Mutating a minibinder against Immunity protein 49

The target was Immunity protein 49 from Gammaproteobacteria, possibly a single domain of it.

Target sequence: MTNSVRDIFGRAGEVFPPIVQDLLAGSYDRNYQFLSLENFRSLSEVESNYVYWIEILYRSHWAATSSLIRYEKWYELCHHSSIVKPNYLAFCSGLRGLLECTTDTYHALGSVPLTIAETARYIEDALLRRPTLKRGVSQELEDSLIHFSYARKLSKHEDAPKSHEAKTASYYIEQLDSPERPLKKLYAELCQVVHPAHQSTSWLVEFEDQNYTIQNPDDLNYILKLCSKYKDPIEYIQMCSVNISMFIFKVINMLSCPKLHNPSAEKYDMSNSQLHKKIEAAIRRQIP

Starting binder sequence: MSEKEIEEILKKINFSEFSFEELEKIFREAVKKYGLNEEDLKKLVKAFVKTVKKKMPFSKNYAYTLLALILKKLGFEELEEVVYELAEENN

Predicted structure:
């Protein structure tokens, strides 16, 4: 075997899997209690505010953790089907799953870290049980977390926000597509290989000297050609999967919430990131 | 009270940012402006709960609790339990 993680996944394939393991280990308390209405109605004004915001943070931490687990599962399939036992169909299926889950996560959760940071005054006041003249509710944050956890087809008579509606995979992929990172082309090629259509079998056929031959092709060679062609989008999607969760953990770490603190997220210096700079600036404005 | 009047009152409520004082003011002014009795307020409460159930699944318990406290402060203690009865109704 003359394949390597770098040839398949790029430098991102060396960097991000250990980071995912660290972040998941740092997400050590994954038990979330949500109060019933009966228990909630007995709370004081201050306690109801605390419970509201802590439950929102629970859902954010839940989303970051489950997104990384989902990423890890799809990455494991891609890794096994390329590095351990090459299987072009399994690899394309795994990479398609990784693309779909990452672009879905980016759409649903991409704004969550900055929205938490921009709402941090209300959150911190609630966590510290401060009396307040105004209580915030971030509808944007709720809608994002509902979409990630509960997206569904809406009935035509249902009066729920459109942000709760599941979109197609093509919609999510198009939002991240660019000439530098041709995700749409990659996705289309993966679909042609994976879907049972004529192209799912045409890669098995060779034509030479008026003869058609069905053969067991060199799976690794097809995987390497695909990865060479789409190096930039493959590296990009790995970064996107991890960074959204990383920033959710980092922003939660900036709040007075020791239960949800992820010490692993503090190991990784993201200070050169524009998003990180925006998060820190928002925190400074909200929690002086 | 009419459904149009109910809709006008509910439109004043900022469902993205609740304050006890602001929500109390809206309800107190509505009671004064329209001369609302207990039965009128029950209709308004039902509409508020219905809106919250549909649009604010994570915020709903918070919204119910604030409304119940406001109704008690306005002198309509009997309506507190009505808020929770309506909240527990299926759909």
């Amino acid at each position: 075997m003359t394949n390597s993680v770098r040839d398949i996944f790029g430098r991102a394939g060396e960097v991000f899997p250990p980071i995912v393991q660290d972040l998941l280990a740092g997400s050590y308390d994954r038990n979330y209690q949500f109060l019933s209405l009966e228990n909630f109605r007995s709370l004081s004004e201050v306690e109801s505010n605390y419970v509201y915001w802590i439950e929102i943070l629970y859902r954010s931490h839940w989303a970051a953790t489950s997104s990384l687990i989902r990423y890890e599962k799809w990455y494991e399939l891609c890794h096994h089907s390329s590095i351990v036992k090459p299987n072009y169909l399994a690899f394309c299926s795994g990479l398609r799953g990784l693309l779909e889950c990452t672009t879905d996560t980016y759409h649903a959760l991409g704004s969550v870290p900055l929205t938490i940071a921009e709402t941090a005054r209300y959150i911190e006041d609630a966590l510290l049980r401060r009396p307040t003249l105004k209580r915030g509710v971030s509808q944007e944050l709720e809608d994002s977390l509902i979409h990630f956890s509960y997206a569904r087809k809406l009935s035509k008579h249902e009066d729920a926000p459109k942000s709760h509606e599941a979109k197609t995979a093509s919609y999510y992929i198009e939002q991240l597509d660019s000439p530098e990172r041709p995700l749409k082309k990659l996705y289309a090629e993966l679909c042609q290989v994976v879907h049972p259509a004529h192209q799912s079998t045409s890669w098995l056929v060779e034509f030479e000297d008026q003869n058609y031959t069905i053969q067991n092709p060199d799976d690794l060679n097809y995987i390497l050609k695909l990865c060479s062609k789409y190096k930039d989008p493959i590296e990009y999607i790995q970064m996107c999967s991890v960074n959204i969760s990383m920033f959710i953990f980092k922003v939660i770490n900036m709040l007075s919430c020791p239960k949800l603190h992820n010490p692993s997220a503090e190991k990784y210096d993201m200070s050169n990131s524009q998003l990180h700079k925006k998060i820190e600036a928002a925190i400074r404005r909200q929690i002086p | 009270m009419s459904e149009k009047e109910i809709e006008e009152i509910l439109k004043k409520i900022n469902f993205s940012e609740f304050s006890f004082e602001e929500l109390e003011k809206i309800f107190r002014e509505a009671v004064k402006k329209y001369g609302l009795n207990e039965e009128d307020l029950k209709k308004l409460v039902k509409a508020f709960v219905k809106t919250v159930k549909k649009k604010m699944p994570f915020s709903k318990n918070y919204a119910y609790t604030l409304l119940a406290l406001i109704l008690k402060k306005l002198g309509f203690e009997e309506l507190e339990e009505v808020v929770y009865e309506l909240a527990e109704e299926n759909n």

All structures and binding outcomes here were computed, with each outcome drawn from a modelled interface and none from measurement.

The first design, E17D + K54R, was predicted to be tolerated, performing about like the starting binder. Loop residue E17 had formed a salt bridge with target K134 and a hydrogen bond with target Y122, both of which the shorter aspartate lost. On helix 3, R54 kept the salt bridge to target D159, added a hydrogen bond to its backbone and reached target A160. These changes may have offset each other. The starting binder remained the baseline.

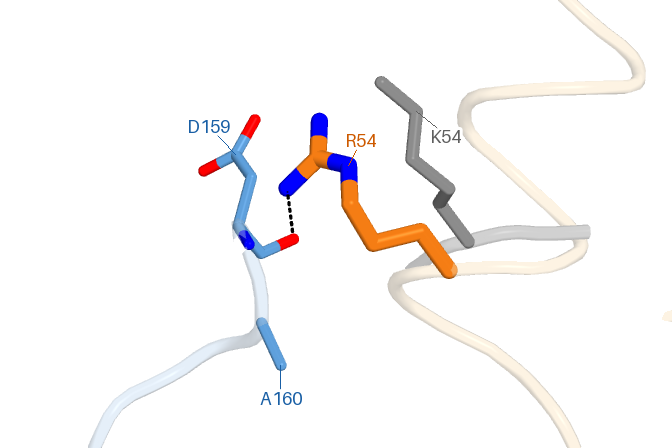
K54R near target D159 and A160, with the old side chain in gray, the new one in orange and target residues in blue. Only one of the repeated predictions is pictured each time, with dashes for its possible hydrogen bonds; a bond that most other predictions lack is treated as absent in the text.

S16F + N61Q gave a predicted loss. In the baseline, loop residue S16 made a backbone hydrogen bond with target V137, and N61 on helix 4 rested against target L37 and F40. Both replacements were larger and might have crowded these sites, but the variant could not be placed reliably on the target, so the cause stayed uncertain.

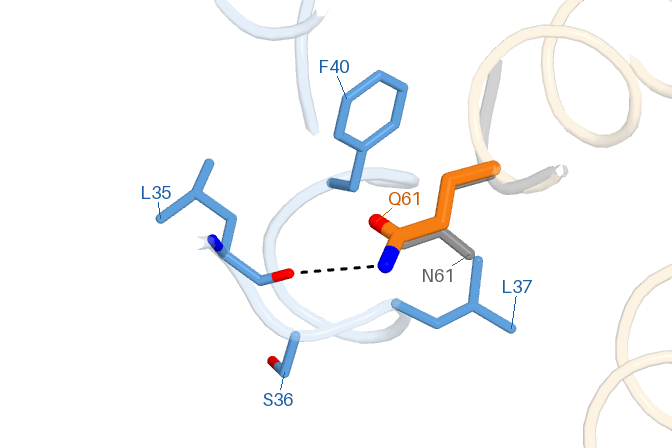
N61Q beside target L35, S36, L37 and F40.

Predicted binding was also weaker with F58M + A87Q, which had no dependable bound model. Loop residue F58 had nestled among target I56, R59, E142, L145, I146 and Y150, whereas A87 on helix 5 only grazed target L37. A flexible methionine may fill that largely hydrophobic pocket less well than a flat ring, although the two mutations were not separated.

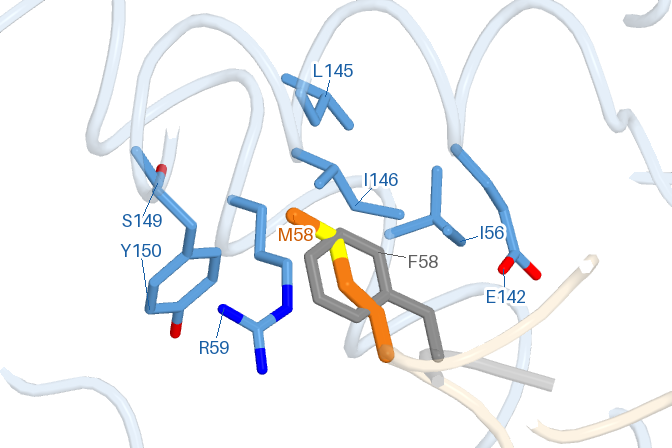
F58M among target I56, R59, E142, L145, I146 and Y150.

N61H + Y62D was predicted to be damaging. On helix 4, Y62 had lain against target F40, S48, N49, Y52, R135 and V137, with a hydrogen bond to R135. Aspartate removed the ring and put a charge in its place, while histidine changed the neighboring contact with target L37 and F40. Burying a charge is usually costly, but the uncertain pose left that explanation untested.

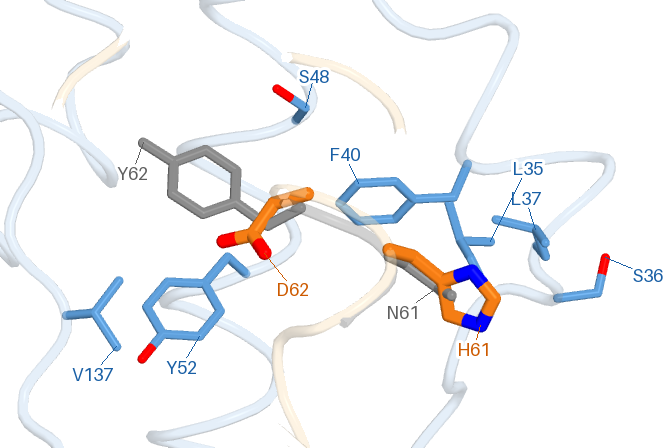
Y62D and N61H, laid onto the earlier design's pose, near target L37, F40, S48, Y52 and V137.

E17R + P57R produced a predicted gain and became the baseline. R17 gave up the glutamate's bonds to target Y122 and K134 and lay along target R135. In the other loop, R57 kept the proline's contact with target I146 and approached target R152. Both arginines thus sat near like charges, so simple charge pairing did not explain the gain. New contacts elsewhere may have helped: binder S19 met target R135, binder E21 met target L133, and binder Y62 hydrogen bonded to target N49.

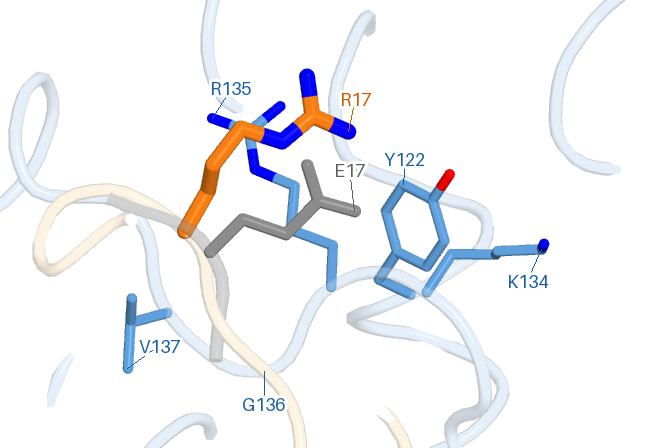
E17R beside target Y122, K134, R135, G136 and V137.

With E22K + L69F, predicted binding was weaker, and the baseline stood. E22 on helix 2 had brushed target L133 and K134, but lysine held no stable contact. On helix 4, F69 extended the leucine's packing from target E45 to S44 as well. Meanwhile, binder R17 left target R135, and binder F18 lost its backbone bond to target G136. Disturbance of this loop may have outweighed the extra packing.

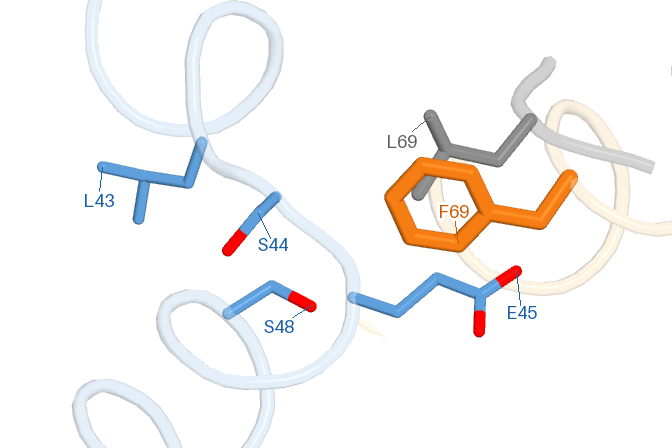
L69F near target L43, S44, E45 and S48.

F18L + K25E brought a large predicted gain and was carried forward. Loop residue L18 retained the backbone hydrogen bond to target G136, added one to target V137 and packed against that valine. Position 25, on helix 2, had no lasting target contact before or after. Leucine may have let the two backbones settle together more closely, though an indirect effect of the charge reversal could not be excluded.

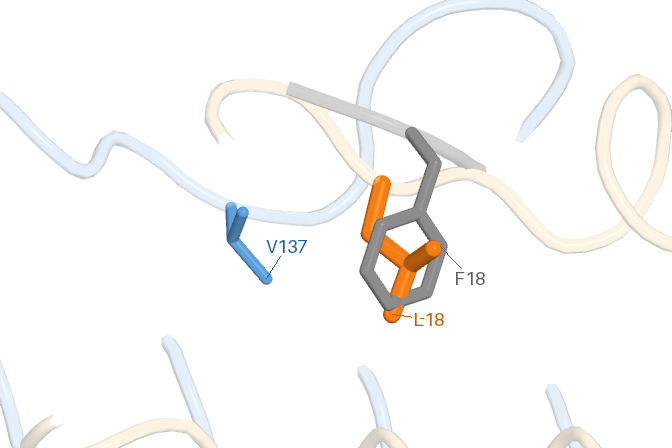
F18L next to target V137.

R57K + Y84N was predicted to be highly damaging, and its position on the target was uncertain. In the current baseline, R57 touched target I146 and formed a salt bridge with target D143, while Y84 on helix 5 covered target L37 and R41. Lysine preserved the charge, but asparagine offered far less surface than tyrosine. Lost packing was a plausible cause, though either mutation could have contributed.

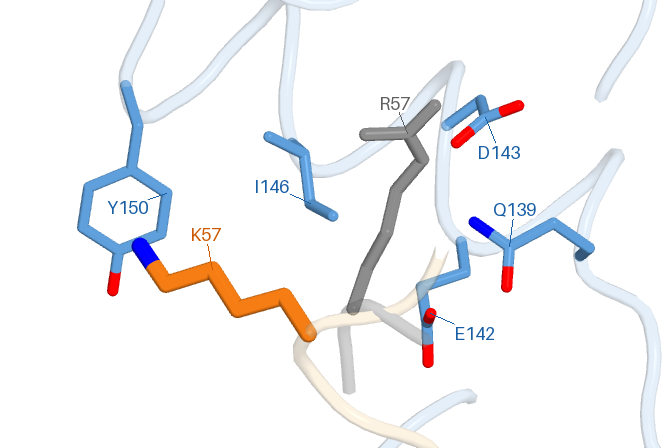
R57K near target Q139, E142, D143, I146 and Y150.

A large predicted loss followed E21N + Y62I, again without a trustworthy pose. E21 on helix 2 had rested on target L133. Y62 had spanned target S48, N49, Y52, G136 and V137 and hydrogen bonded to N49. Isoleucine is hydrophobic but lacks tyrosine's reach, flat face and hydroxyl, suggesting that this site needed more than a greasy side chain.

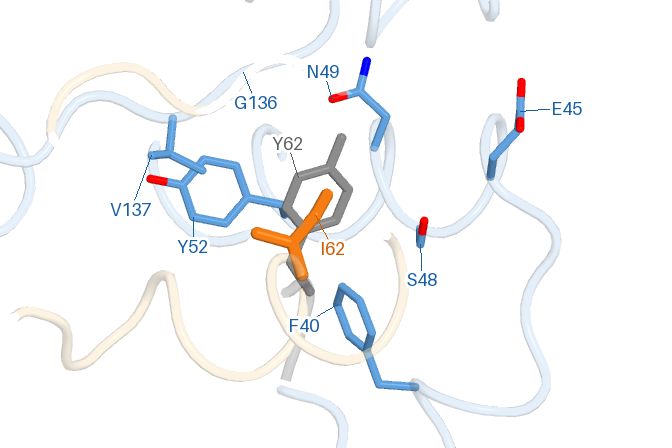
Y62I among target S48, N49, Y52, G136 and V137.

F20L + F58L made predicted binding much weaker and yielded no reliable complex. The mutations removed one ring from helix 2, where F20 lay against target E45, and another from the pocket around target I56, L145 and I146. Together with the methionine design, this suggested a preference for an aromatic residue at 58, although neither replacement was tested alone.

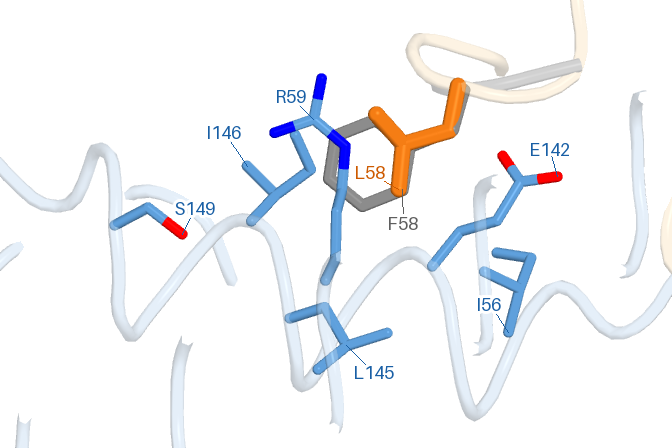
F58L among target I56, R59, E142, L145, I146 and S149.

S19P + K55R + E88N was predicted to be tolerated, with no clear change, and was not adopted. In the loop, P19 kept the serine's contact with target K134 but lost that with R135, while binder R17 gained backbone bonds to target G136 and V137. Position 55 on helix 3 still only skimmed target Q139, as position 88 on helix 5 did target L37. Such peripheral sites probably had little to lose.

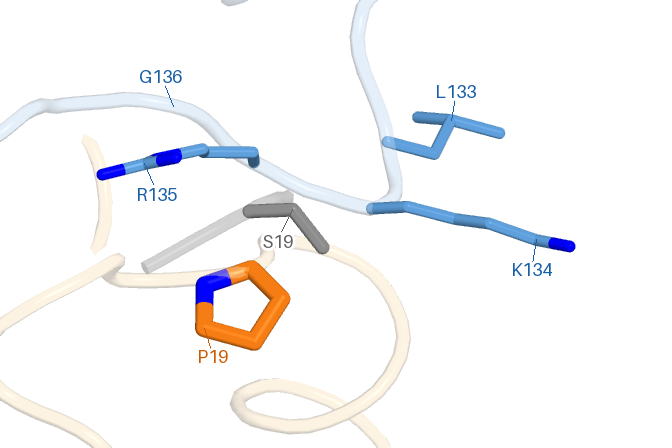
S19P beside target L133, K134, R135 and G136.

E21P + K55Y + K60R was predicted to be advantageous and became the baseline. P21 kept the contact with target L133, Y55 lightly touched target Q139 and D159, and position 60 on helix 4 still made no consistent contact. Elsewhere, binder R17 gained a backbone bond to target G136, and binder K54 formed a salt bridge with target D159. Proline often suits the start of a helix and may have steadied the adjoining loop, but no single mutation could be credited.

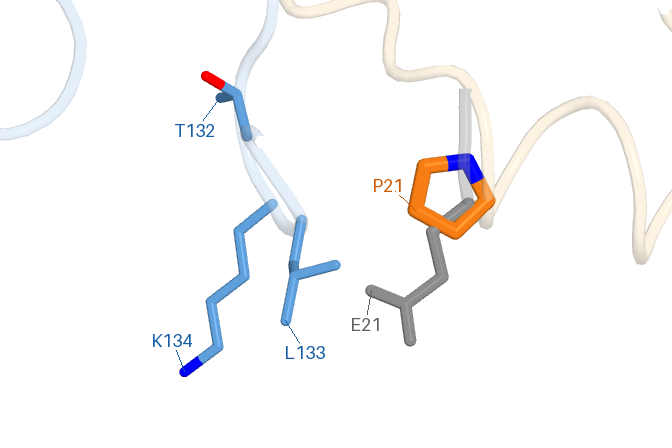
E21P near target T132, L133 and K134.

L18H + Y84W resulted in a predicted loss. W84 added target F40 to the tyrosine's contacts with L37 and R41. However, H18 lost the leucine's packing on target V137, and its backbone bond moved from target G136 to K134. Binder S16 and R17 also lost contacts with target Q139 and R135, respectively. The more polar histidine may have shifted the whole loop.

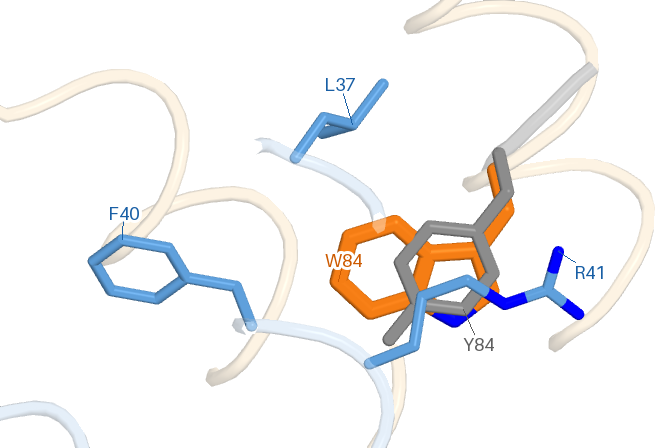
Y84W against target L37, F40 and R41.

For R17W + Y62Q + Y84W, predicted binding was far weaker. W17 left target R135 and spread over target W53, T119, Y122 and G136 through S138, while W84 again reached target F40. Q62 kept the hydrogen bond to target N49 and the packing on S48 and Y52, but no longer touched G136 or V137. Binder L18 also lost its backbone bond to target G136. As with aspartate and isoleucine, the missing ring at 62 may have mattered, and the added tryptophan contacts did not rescue the design.

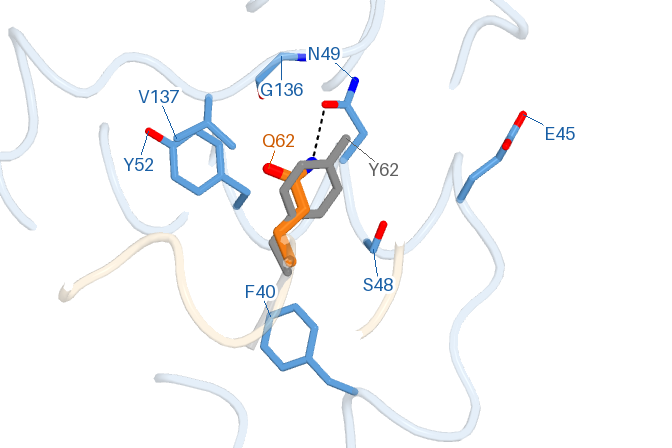
Y62Q among target S48, N49, Y52, G136 and V137.

S16N + L18I + N61R was predicted to be strongly damaging. N16 kept the backbone bond to target Q139 and added packing there, and I18 reproduced the leucine's contacts. R61 retained target L37 and F40, adding a salt bridge to target E55 and a hydrogen bond to the backbone of target L35. Yet binder Y62 lost target Y52, binder Y64 lost target L37, and binder R17 lost its bond to target G136. The long arginine may have displaced helix 4, consistent with the losses when glutamine or histidine occupied 61, though all came with other mutations.

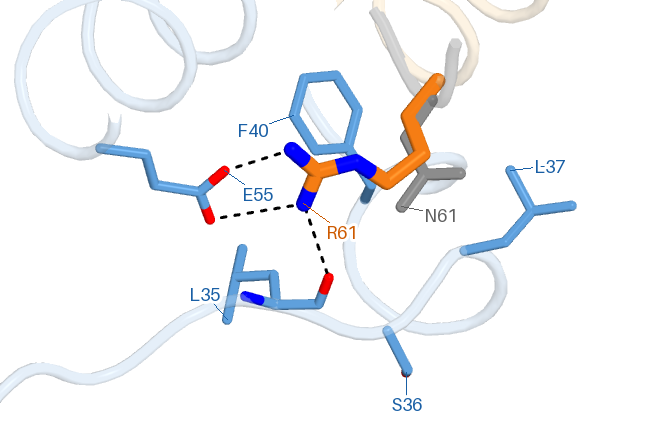
N61R near target L35, L37, F40 and E55.

The best design overall was the baseline carrying E17R + F18L + E21P + K25E + K55Y + P57R + K60R. Its predicted binding was much stronger than the starting binder's, and its interface was modelled with confidence.

Final binder sequence: MSEKEIEEILKKINFSRLSFPELEEIFREAVKKYGLNEEDLKKLVKAFVKTVKKYMRFSRNYAYTLLALILKKLGFEELEEVVYELAEENN

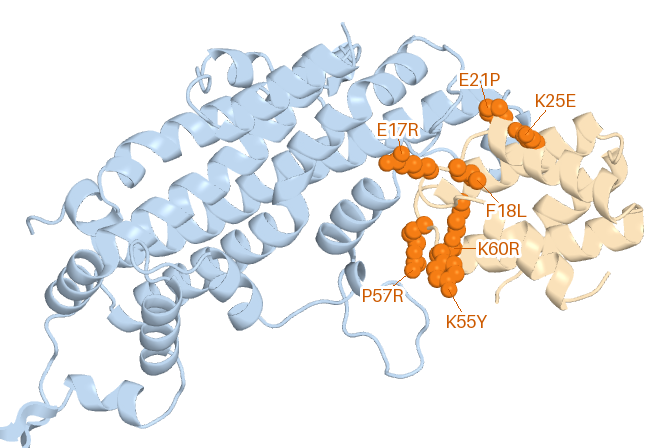
The final complex, with the target in pale blue, the binder in pale orange and side chains that differ from the start as orange spheres.

The predictions favored two aromatic anchors on the binder: F58 in the pocket around target I56, L145, I146 and Y150, and Y62 spanning target N49, Y52 and V137. They also favored a binder loop at 16 to 19 that hydrogen bonded to the backbone of target L133, G136 and Q139, with leucine at 18 against target V137. Arginines at 17 and 57 and proline at 21 belonged to improved designs, though their separate contributions were unknown. The binder's compact N61, with Y64 and Y84, covered the patch around target L37, while its K54 and E81 paired with target D159 and R41.

The predictions argued against nonaromatic residues at 58 or 62, larger residues at 61 and changes that disturbed the loop's backbone pairing. Extra contacts at one side chain repeatedly accompanied weaker predicted binding when established contacts elsewhere were lost.